The target was a TPR repeat-containing protein from unclassified candidate division NC10.

Target sequence: MSTRDQYYHQGLAHFARRESDQAIAAFTRAIELDESYADAYLALAQSYDQKGMIDDAITTIKRAIALNPKEPLYHTSLSVLYRKKGMIPEAEAEMAQAMALQRGS

Starting nanobody sequence, numbered sequentially: EVQLVESGGGLVQPGGSLRLSCVGSGRGFNNYILGWYRQAPGQEPEFLARIDRDLNTEYADSVKGRFTISRDLAKSTVYLQMDYLKPEDTAVYYCNAFNRQYFEFAWGQGTQVTVSS

Backbone model:
């Protein structure tokens, strides 16, 4: 198991306990070791969301999408964040994209 | 909601074996990725192993070859077979369940494993 994966799993444990600052630190270290680690950006965005930092979460999940634009989960995650900000058309567009990706795979 | 109950911890001598069990309940439990973590006092939580619905597994290097994760979908149970136990394996062991689709975790209460000579 690589060092980036060790930090990713440490972050997940902190996230599950709602220790959001420690989760953010761990996922950030995973990204520092591998800037193409798309799932670490997802997990970091979820940790920002856990703290109510919705704008940071949106910025972060968009980086996961840039790395893997065909992953339906990243689009559903962004949809949820847009909905939390009351950005309903944007949320619906991301959900439609996620559904299209699930059908087209 | 998914709930998890661990059992099988205890005191064992170095070189011994233990089998941990974790029974899950709740909607959609069999689709969760199941795993085991441990934590000793004053240390960060340590990932040990995971197993998905299709029985694909991943192990931490620290336990690879000594620990085996398995699951029984019919019994909604995940197991951790621990062989060749060392004092360094002394910790509270937690099972967890992860739903990647909703980024949701369930976490057990933990079971103590003590390896002492």
């Amino acid at each position: 198991m690589s060092t980036r994966d060790q930090y990713y799993h440490q972050g997940l444990a902190h996230f599950a306990r709602r220790e959001s600052d420690q989760a953010i630190a761990a996922f950030t270290r995973a990204i520092e070791l591998d800037e193409s680690y798309a799932d670490a950006y997802l997990a970091l965005a979820q940790s920002y969301d856990q703290k109510g930092m919705i704008d940071d979460a949106i910025t972060t999940i968009k980086r996961a999408i840039a790395l893997n634009p065909k992953e339906p989960l990243y689009h559903t995650s962004l949809s949820v964040l847009y909905r939390k900000k009351g950005m309903i058309p944007e949320a619906e567009a991301e959900m439609a994209q996620a559904m299209a990706l699930q059908r087209g795979s | 909601e998914v709930q998890l109950v661990e059992s099988g911890g205890g005191l064992v001598q170095p070189g011994g074996s233990l089998r941990l069990s974790c029974v899950g309940s709740g909607r959609g439990f069999n689709n969760y990725i199941l795993g085991w973590y441990r934590q000793a006092p004053g240390q960060e939580p340590e990932f040990l192993a995971r197993i998905d619905r299709d029985l694909n597994t991943e192990y931490a290097d620290s336990v690879k070859g000594r620990f085996t994760i398995s699951r029984d979908l019919a019994k909604s149970t995940v197991y951790l077979q621990m062989d060749y136990l060392k004092p360094e394996d002394t910790a509270v062991y937690y099972c967890n369940a992860f739903n990647r689709q909703y980024f949701e975790f369930a976490w057990g209460q933990g079971t103590q494993v003590t390896v002492s000579s």

All structures and outcomes described here were computed, and none was measured in a laboratory.

The first variant, Arg100Trp+Gln101Trp+Phe103Ile, altered the nanobody's CDR3. Arg100 had formed salt bridges with target Asp39 and Glu71 and rested on Leu73, which Gln101 grazed. Phe103 had packed against target Leu12, Phe15, Leu42, Ala43 and Gln46. On this prediction, the substitutions would make binding much weaker. No reliable pose emerged, perhaps because charge pairing and aromatic packing were removed together.

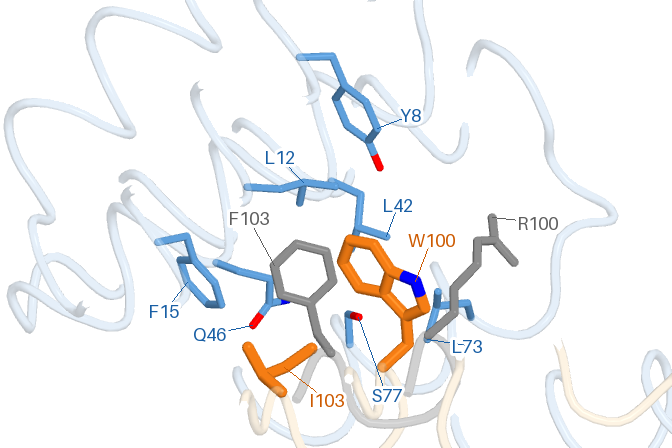
Phe103Ile and Arg100Trp with target Leu12, Phe15, Leu42 and Leu73 (old side chains gray, new ones orange, target residues blue). Throughout, dashed lines are the polar contacts of just the one model drawn; a bond that most other predictions lack is treated as absent in the text.

Arg50Ile+Phe98Trp replaced a CDR2 and a CDR3 residue, neither in stable contact with the target. Against the starting sequence, it was predicted to be a better binder, and it became the working design. Trp98 reached target Leu12 and Ile50 brushed His9, although Arg100 lost its bridge to Glu71. The larger indole ring plausibly added nonpolar packing.

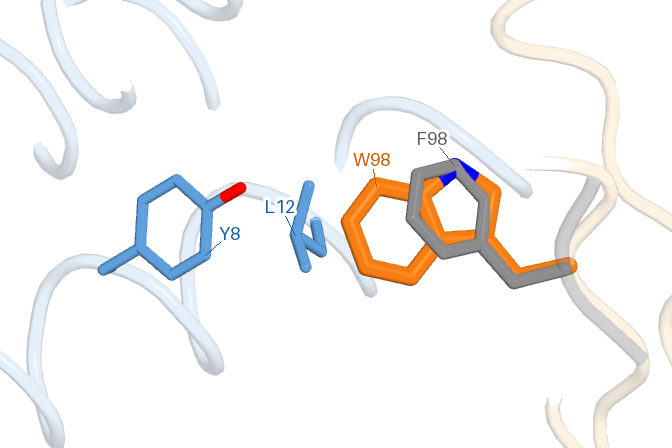
Phe98Trp with target Tyr8 and Leu12.

Tyr59Val+Asn96Leu+Phe103Tyr changed residues that grazed target Met1 and Ala16, respectively, along with the phenylalanine in the Leu12–Leu42 patch. The variant was expected to lose affinity. Val59 made no lasting contact, Leu96 still grazed Ala16, and framework Tyr37 gained a hydrogen bond to target His9. Tyr103 lost Leu12, suggesting that a hydroxyl suited this largely nonpolar patch poorly.

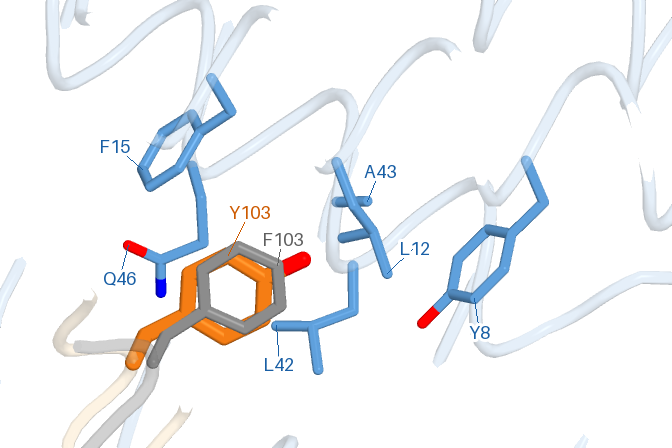
Phe103Tyr with target Leu12, Phe15, Leu42 and Gln46.

Glu58Asp+Tyr59Ile+Phe103Tyr paired the same tyrosine with CDR2 substitutions. Glu58 had lain against target Met1, near the like-charged Asp5, and Tyr59 had skimmed Met1. As modelled, these would weaken binding greatly. The complex could not be placed with confidence, so the individual effects remained unknown.

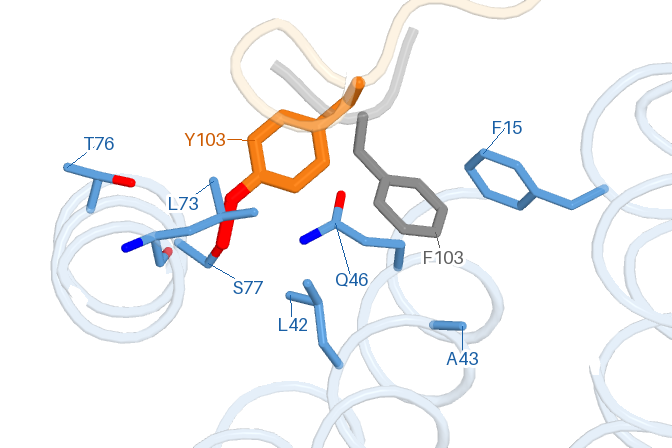
Phe103Tyr with target Phe15, Leu42, Ala43 and Gln46.

Asn31Asp+Glu58Leu+Trp98Phe altered a non-contacting CDR1 residue, the glutamate on target Met1 and the tryptophan on Leu12. Relative to the working design, a poorer binder was predicted. Asp31 stayed clear of the target, Leu58 only brushed Met1 and Phe98 lost Leu12. Arg100 regained target Glu71, but framework Trp107 lost Ala16. Reduced packing may have outweighed the recovered salt bridge.

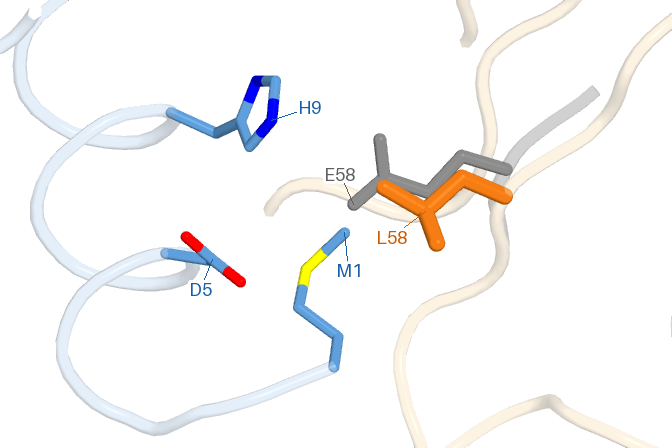
Glu58Leu with target Met1, Asp5 and His9.

Trp98Arg+Arg100Val+Phe103Tyr replaced the CDR3 side chains that engaged target Leu12, Asp39 and the Leu12–Leu42 patch, respectively. The variant was expected to lose much of its affinity. It yielded no dependable pose, possibly because it put a charge beside nonpolar surface while removing the one that paired with Asp39.

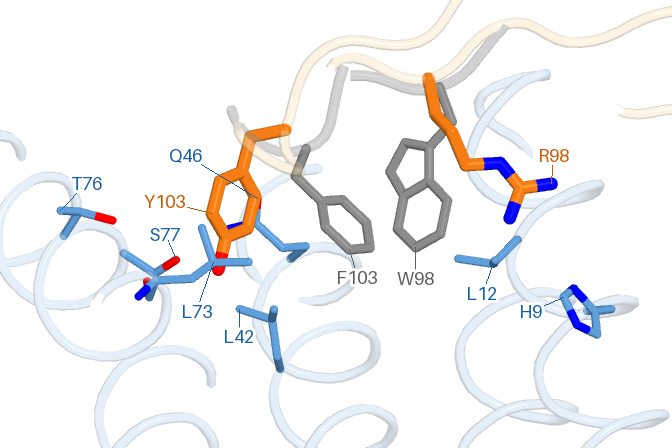
Phe103Tyr and Trp98Arg with target His9, Leu12, Leu42 and Gln46.

Glu58His+Arg100Lys+Gln101Phe changed the residue on target Met1, the partner of Asp39 and the glutamine skimming Leu73. By the prediction, binding would be far weaker. Yet Lys100 kept both the salt bridge and the Leu73 contact. His58 lightly touched target Met1 and His9, as Phe101 did Leu73, Thr76 and Gln102. These contacts did not explain so large a loss.

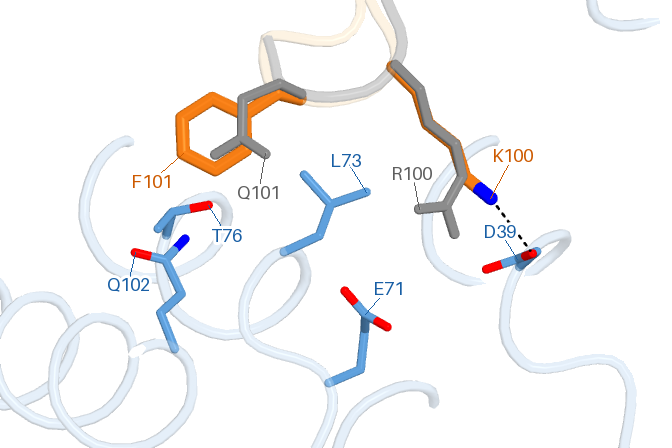
Arg100Lys and Gln101Phe with target Asp39, Glu71, Leu73 and Thr76.

Glu58Leu+Trp98Phe revisited the residues on target Met1 and Leu12, this time leaving Asn31 intact. It was predicted to be a poorer binder than the working design. Leu58 packed on Met1 and Arg100 recovered Glu71, but Phe98 again fell short of Leu12. The earlier loss therefore did not require Asn31Asp, and the smaller ring was a likely cause.

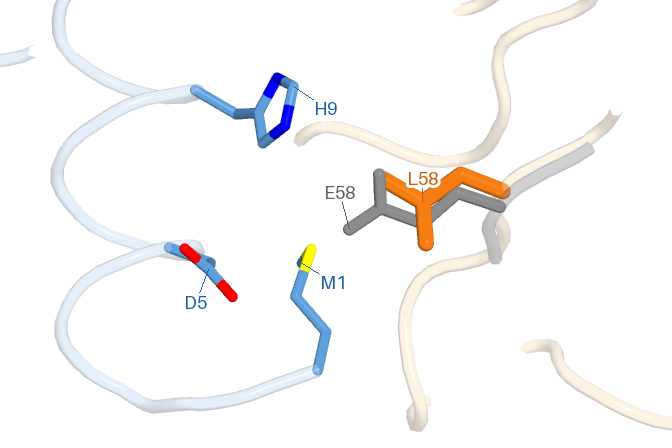
Glu58Leu beside target Met1, Asp5 and His9.

Leu55Gly+Phe103Trp+Phe105Met altered a non-contacting CDR2 residue, the ring in the target's Leu12–Leu42 patch, and a second ring lying on Leu12, Phe15 and Ala16. The variant was expected to gain affinity and was carried forward. Trp103 and Met105 retained their predecessors' partners, Gly55 made no contact, and Tyr37 gained a hydrogen bond to target His9. A broader ring beside a flexible methionine may have fitted more closely, although no substitution was tested alone.

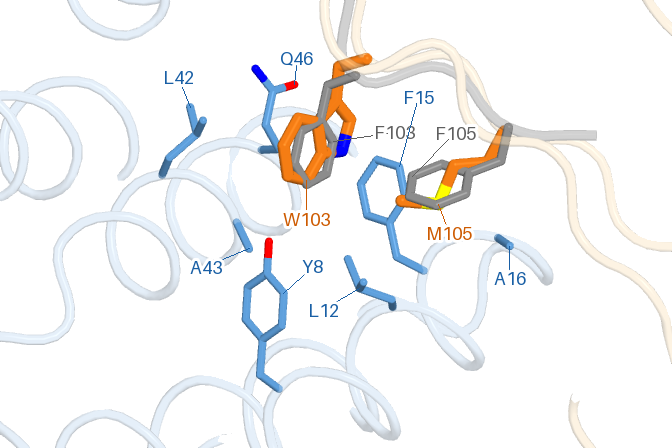
Phe103Trp and Phe105Met with target Leu12, Phe15, Ala16 and Leu42.

Glu58Trp+Arg100Phe+Trp103Thr replaced the residues on target Met1, Asp39 and the nonpolar patch. On this prediction, they would make binding weaker. The pose shifted: Trp58 covered target Met1, His9 and Gln10, Phe100 moved onto Leu42 and Ala43, and Thr103 lay by Asp49 and Gln50. The nanobody's Arg53 took over the bridge to Asp39, while Tyr37 lost target His9 and Ala13. The new contacts apparently did not compensate for those surrendered.

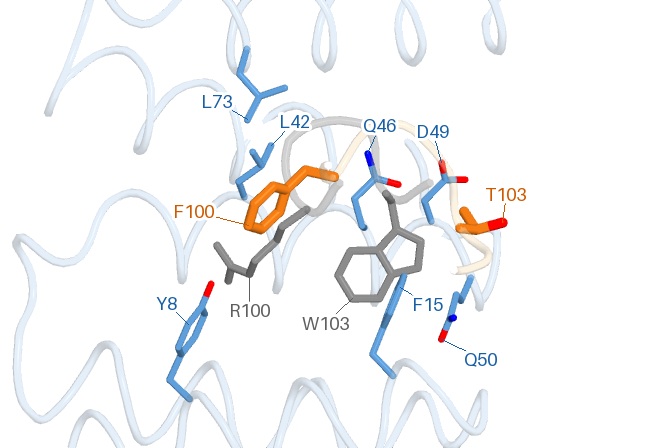
Trp103Thr and Arg100Phe with target Phe15, Leu42, Asp49 and Gln50.

Ile50Phe+Met105Glu changed a residue with no persistent contact and the methionine on target Leu12, Phe15 and Ala16. Against the working design, it was predicted to be a much poorer binder. The nanobody adopted another pose, with Phe50 on target Leu12 and Ala13 and Glu105 paired with Arg18. The cost of burying a carboxylate on the original nonpolar surface may have driven the rearrangement.

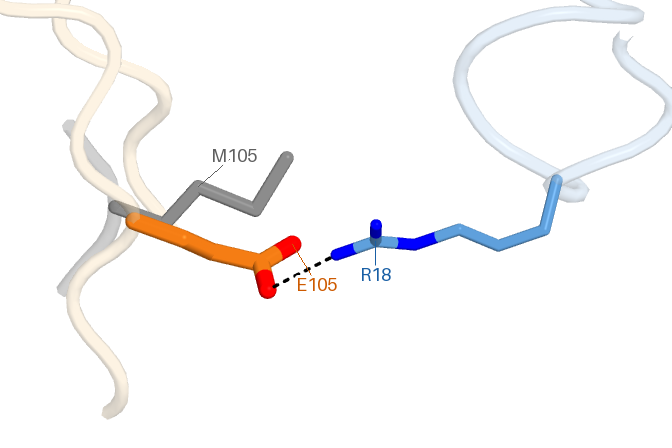
Met105Glu with target Arg18.

Trp98Tyr+Trp103Ala replaced the tryptophans on target Leu12 and the adjoining patch. The variant was expected to lose affinity sharply. Tyr98 kept Leu12 and hydrogen-bonded to target Gln46, as did the backbone of Arg100, but Ala103 retained only Gln46. The added polar contacts probably could not replace a large buried ring.

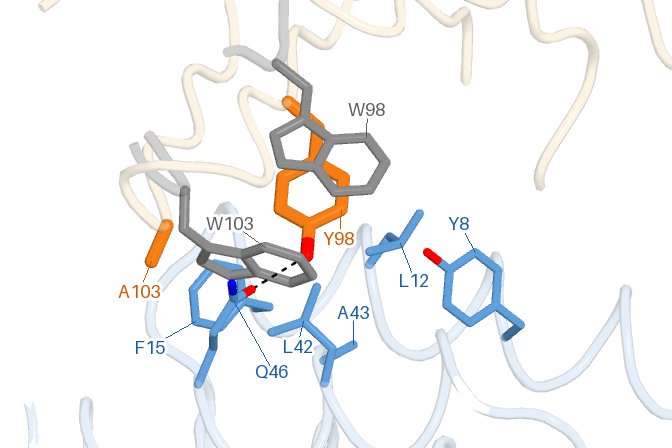
Trp103Ala and Trp98Tyr with target Leu12, Phe15, Leu42 and Gln46.

Ile50Met+Arg100Glu+Gln101Asn altered the non-contacting isoleucine, the arginine paired with target Asp39 and the glutamine near Leu73. As computed, these would make binding much weaker. No credible pose was obtained. A glutamate facing target Asp39 and Glu71 would plausibly have turned attraction into repulsion.

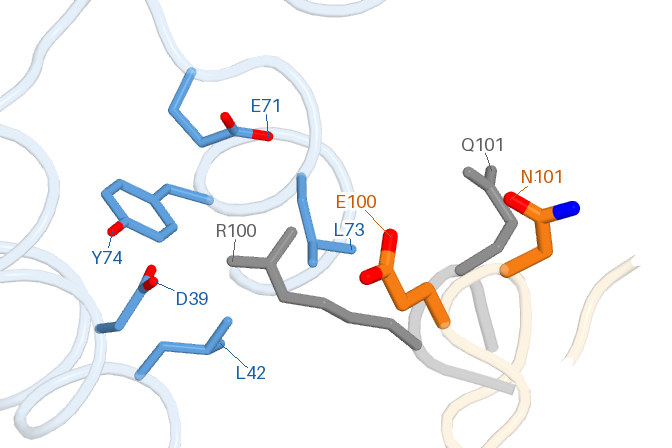
Arg100Glu and Gln101Asn with target Asp39, Glu71 and Leu73.

Glu58Thr+Tyr59Gly+Asn96Tyr changed the CDR2 pair at target Met1 and the asparagine grazing Ala16. It was predicted to bind far more poorly than the working design. Thr58 and Gly59 only skimmed Met1, and Tyr96 brushed target His9. Such small contact changes left the loss unexplained, though glycine might have loosened the local backbone.

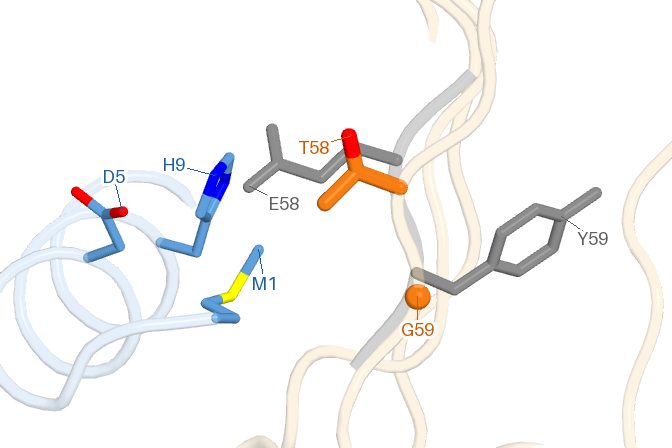
Glu58Thr and Tyr59Gly with target Met1, Asp5 and His9.

Arg100Val+Gln101Trp+Trp103Arg replaced the CDR3 residues at target Asp39, Leu73 and the nonpolar patch. The variant was expected to suffer a large loss of affinity. Its placement was uncertain, consistent with removing the salt bridge while directing a charge at hydrophobic surface.

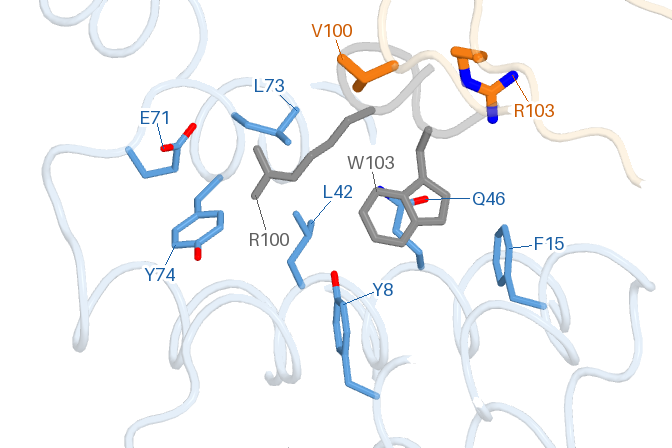
Trp103Arg and Arg100Val with target Phe15, Leu42, Glu71 and Leu73.

Glu58Tyr+Arg100Thr+Trp103Phe again changed the residues on target Met1, Asp39 and the patch. On this prediction, binding would be weaker. In a different pose, Tyr58 lay on target Met1, His9 and Gln10, Thr100 on Leu42 and Ala43, and Phe103 on a surface including Asp49, Val80 and Leu81. Because Phe103 had occupied the original patch in earlier designs, losing Arg100 or enlarging residue 58 more likely caused the move.

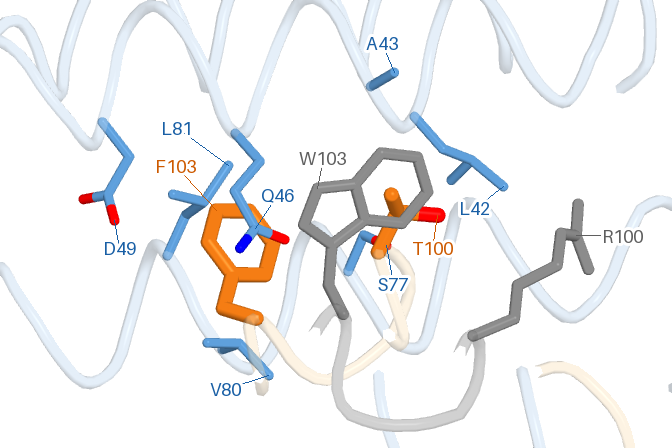
Trp103Phe and Arg100Thr with target Leu42, Gln46, Val80 and Leu81.

Asn31Asp+Ile50Arg+Glu58Leu altered two residues without stable contacts and the glutamate near target Met1 and Asp5. Against the working design, it was predicted to be a better binder, and it was adopted. Asp31 remained free, Arg50 and Leu58 grazed target His9, and Tyr37 lost its hydrogen bond there. Relief of repulsion from Asp5 may have helped, although other uncharged residues at 58 had appeared only in poorer variants. Leu58 had previously been accompanied by Trp98Phe, which further implicated that substitution in the earlier losses.

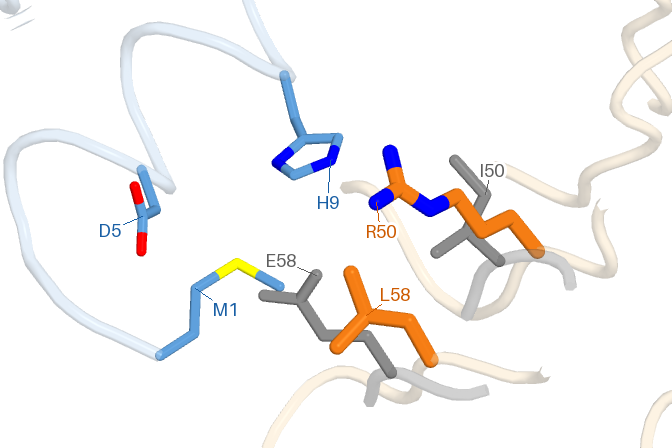
Glu58Leu and Ile50Arg with target Met1, Asp5 and His9.

Tyr59Asp+Asn96Lys+Met105Trp changed a tyrosine now clear of the target, the asparagine near target Ala16 and the methionine on Leu12, Phe15 and Ala16. The variant was expected to lose affinity heavily. No trustworthy pose resulted. Tryptophan may have crowded Trp103, or the new charges may have been poorly accommodated.

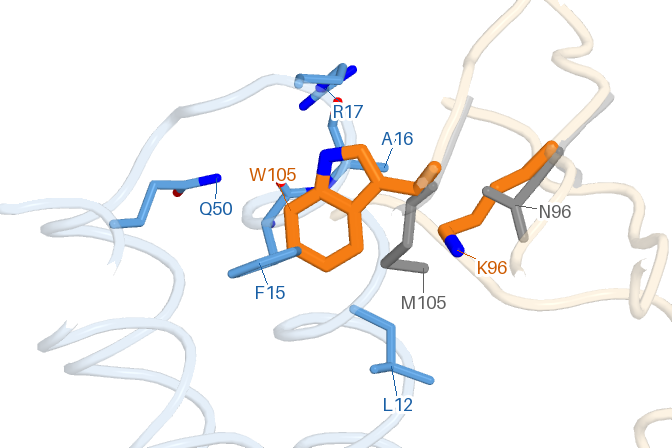
Met105Trp and Asn96Lys with target Leu12, Phe15, Ala16 and Arg17.

The best design overall carried Asn31Asp+Leu55Gly+Glu58Leu+Phe98Trp+Phe103Trp+Phe105Met, with Arg50 restored. It was predicted to bind far better than the starting nanobody, through a confidently modelled interface.

Final sequence: EVQLVESGGGLVQPGGSLRLSCVGSGRGFNDYILGWYRQAPGQEPEFLARIDRDGNTLYADSVKGRFTISRDLAKSTVYLQMDYLKPEDTAVYYCNAWNRQYWEMAWGQGTQVTVSS

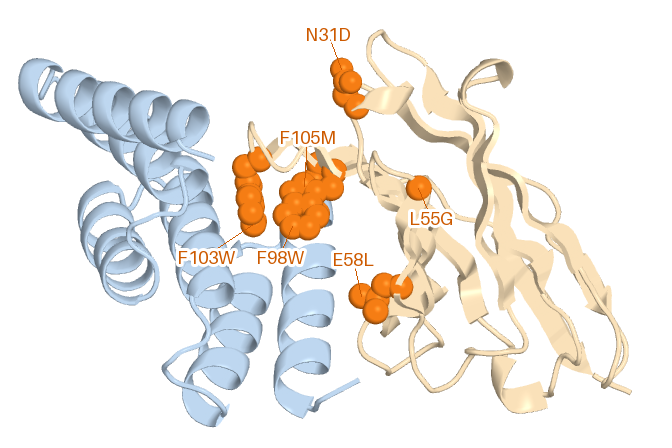
The final complex, with the target in pale blue, the nanobody in pale orange and side chains differing from the start as orange spheres.

The predictions favored a CDR3 that covered the target's nonpolar helical surface: tryptophan at 98 to reach Leu12, a large aromatic at 103, preferably tryptophan, against Leu12, Phe15, Leu42, Ala43 and Gln46, and methionine at 105 over Leu12, Phe15 and Ala16. They also favored arginine at 100, paired with target Asp39 and resting on Leu73, whereas its bridge to Glu71 appeared dispensable. Leucine at 58 avoided an acid near target Asp5.

The unchanged framework supplied the rest. Tyr37, Pro45, Phe47 and Trp107 packed along the target from Met1 to Arg17, while Gln39, Glu44 and Asp61 hydrogen-bonded to target Arg17, His14 and the Met1 backbone, respectively. The predictions disfavored variants with small, hydroxyl-bearing or charged residues at 103, glutamate or tryptophan at 105, or any tested replacement of Tyr59, Asn96, Arg100 or Gln101, although these preferences were all inferred from combined substitutions.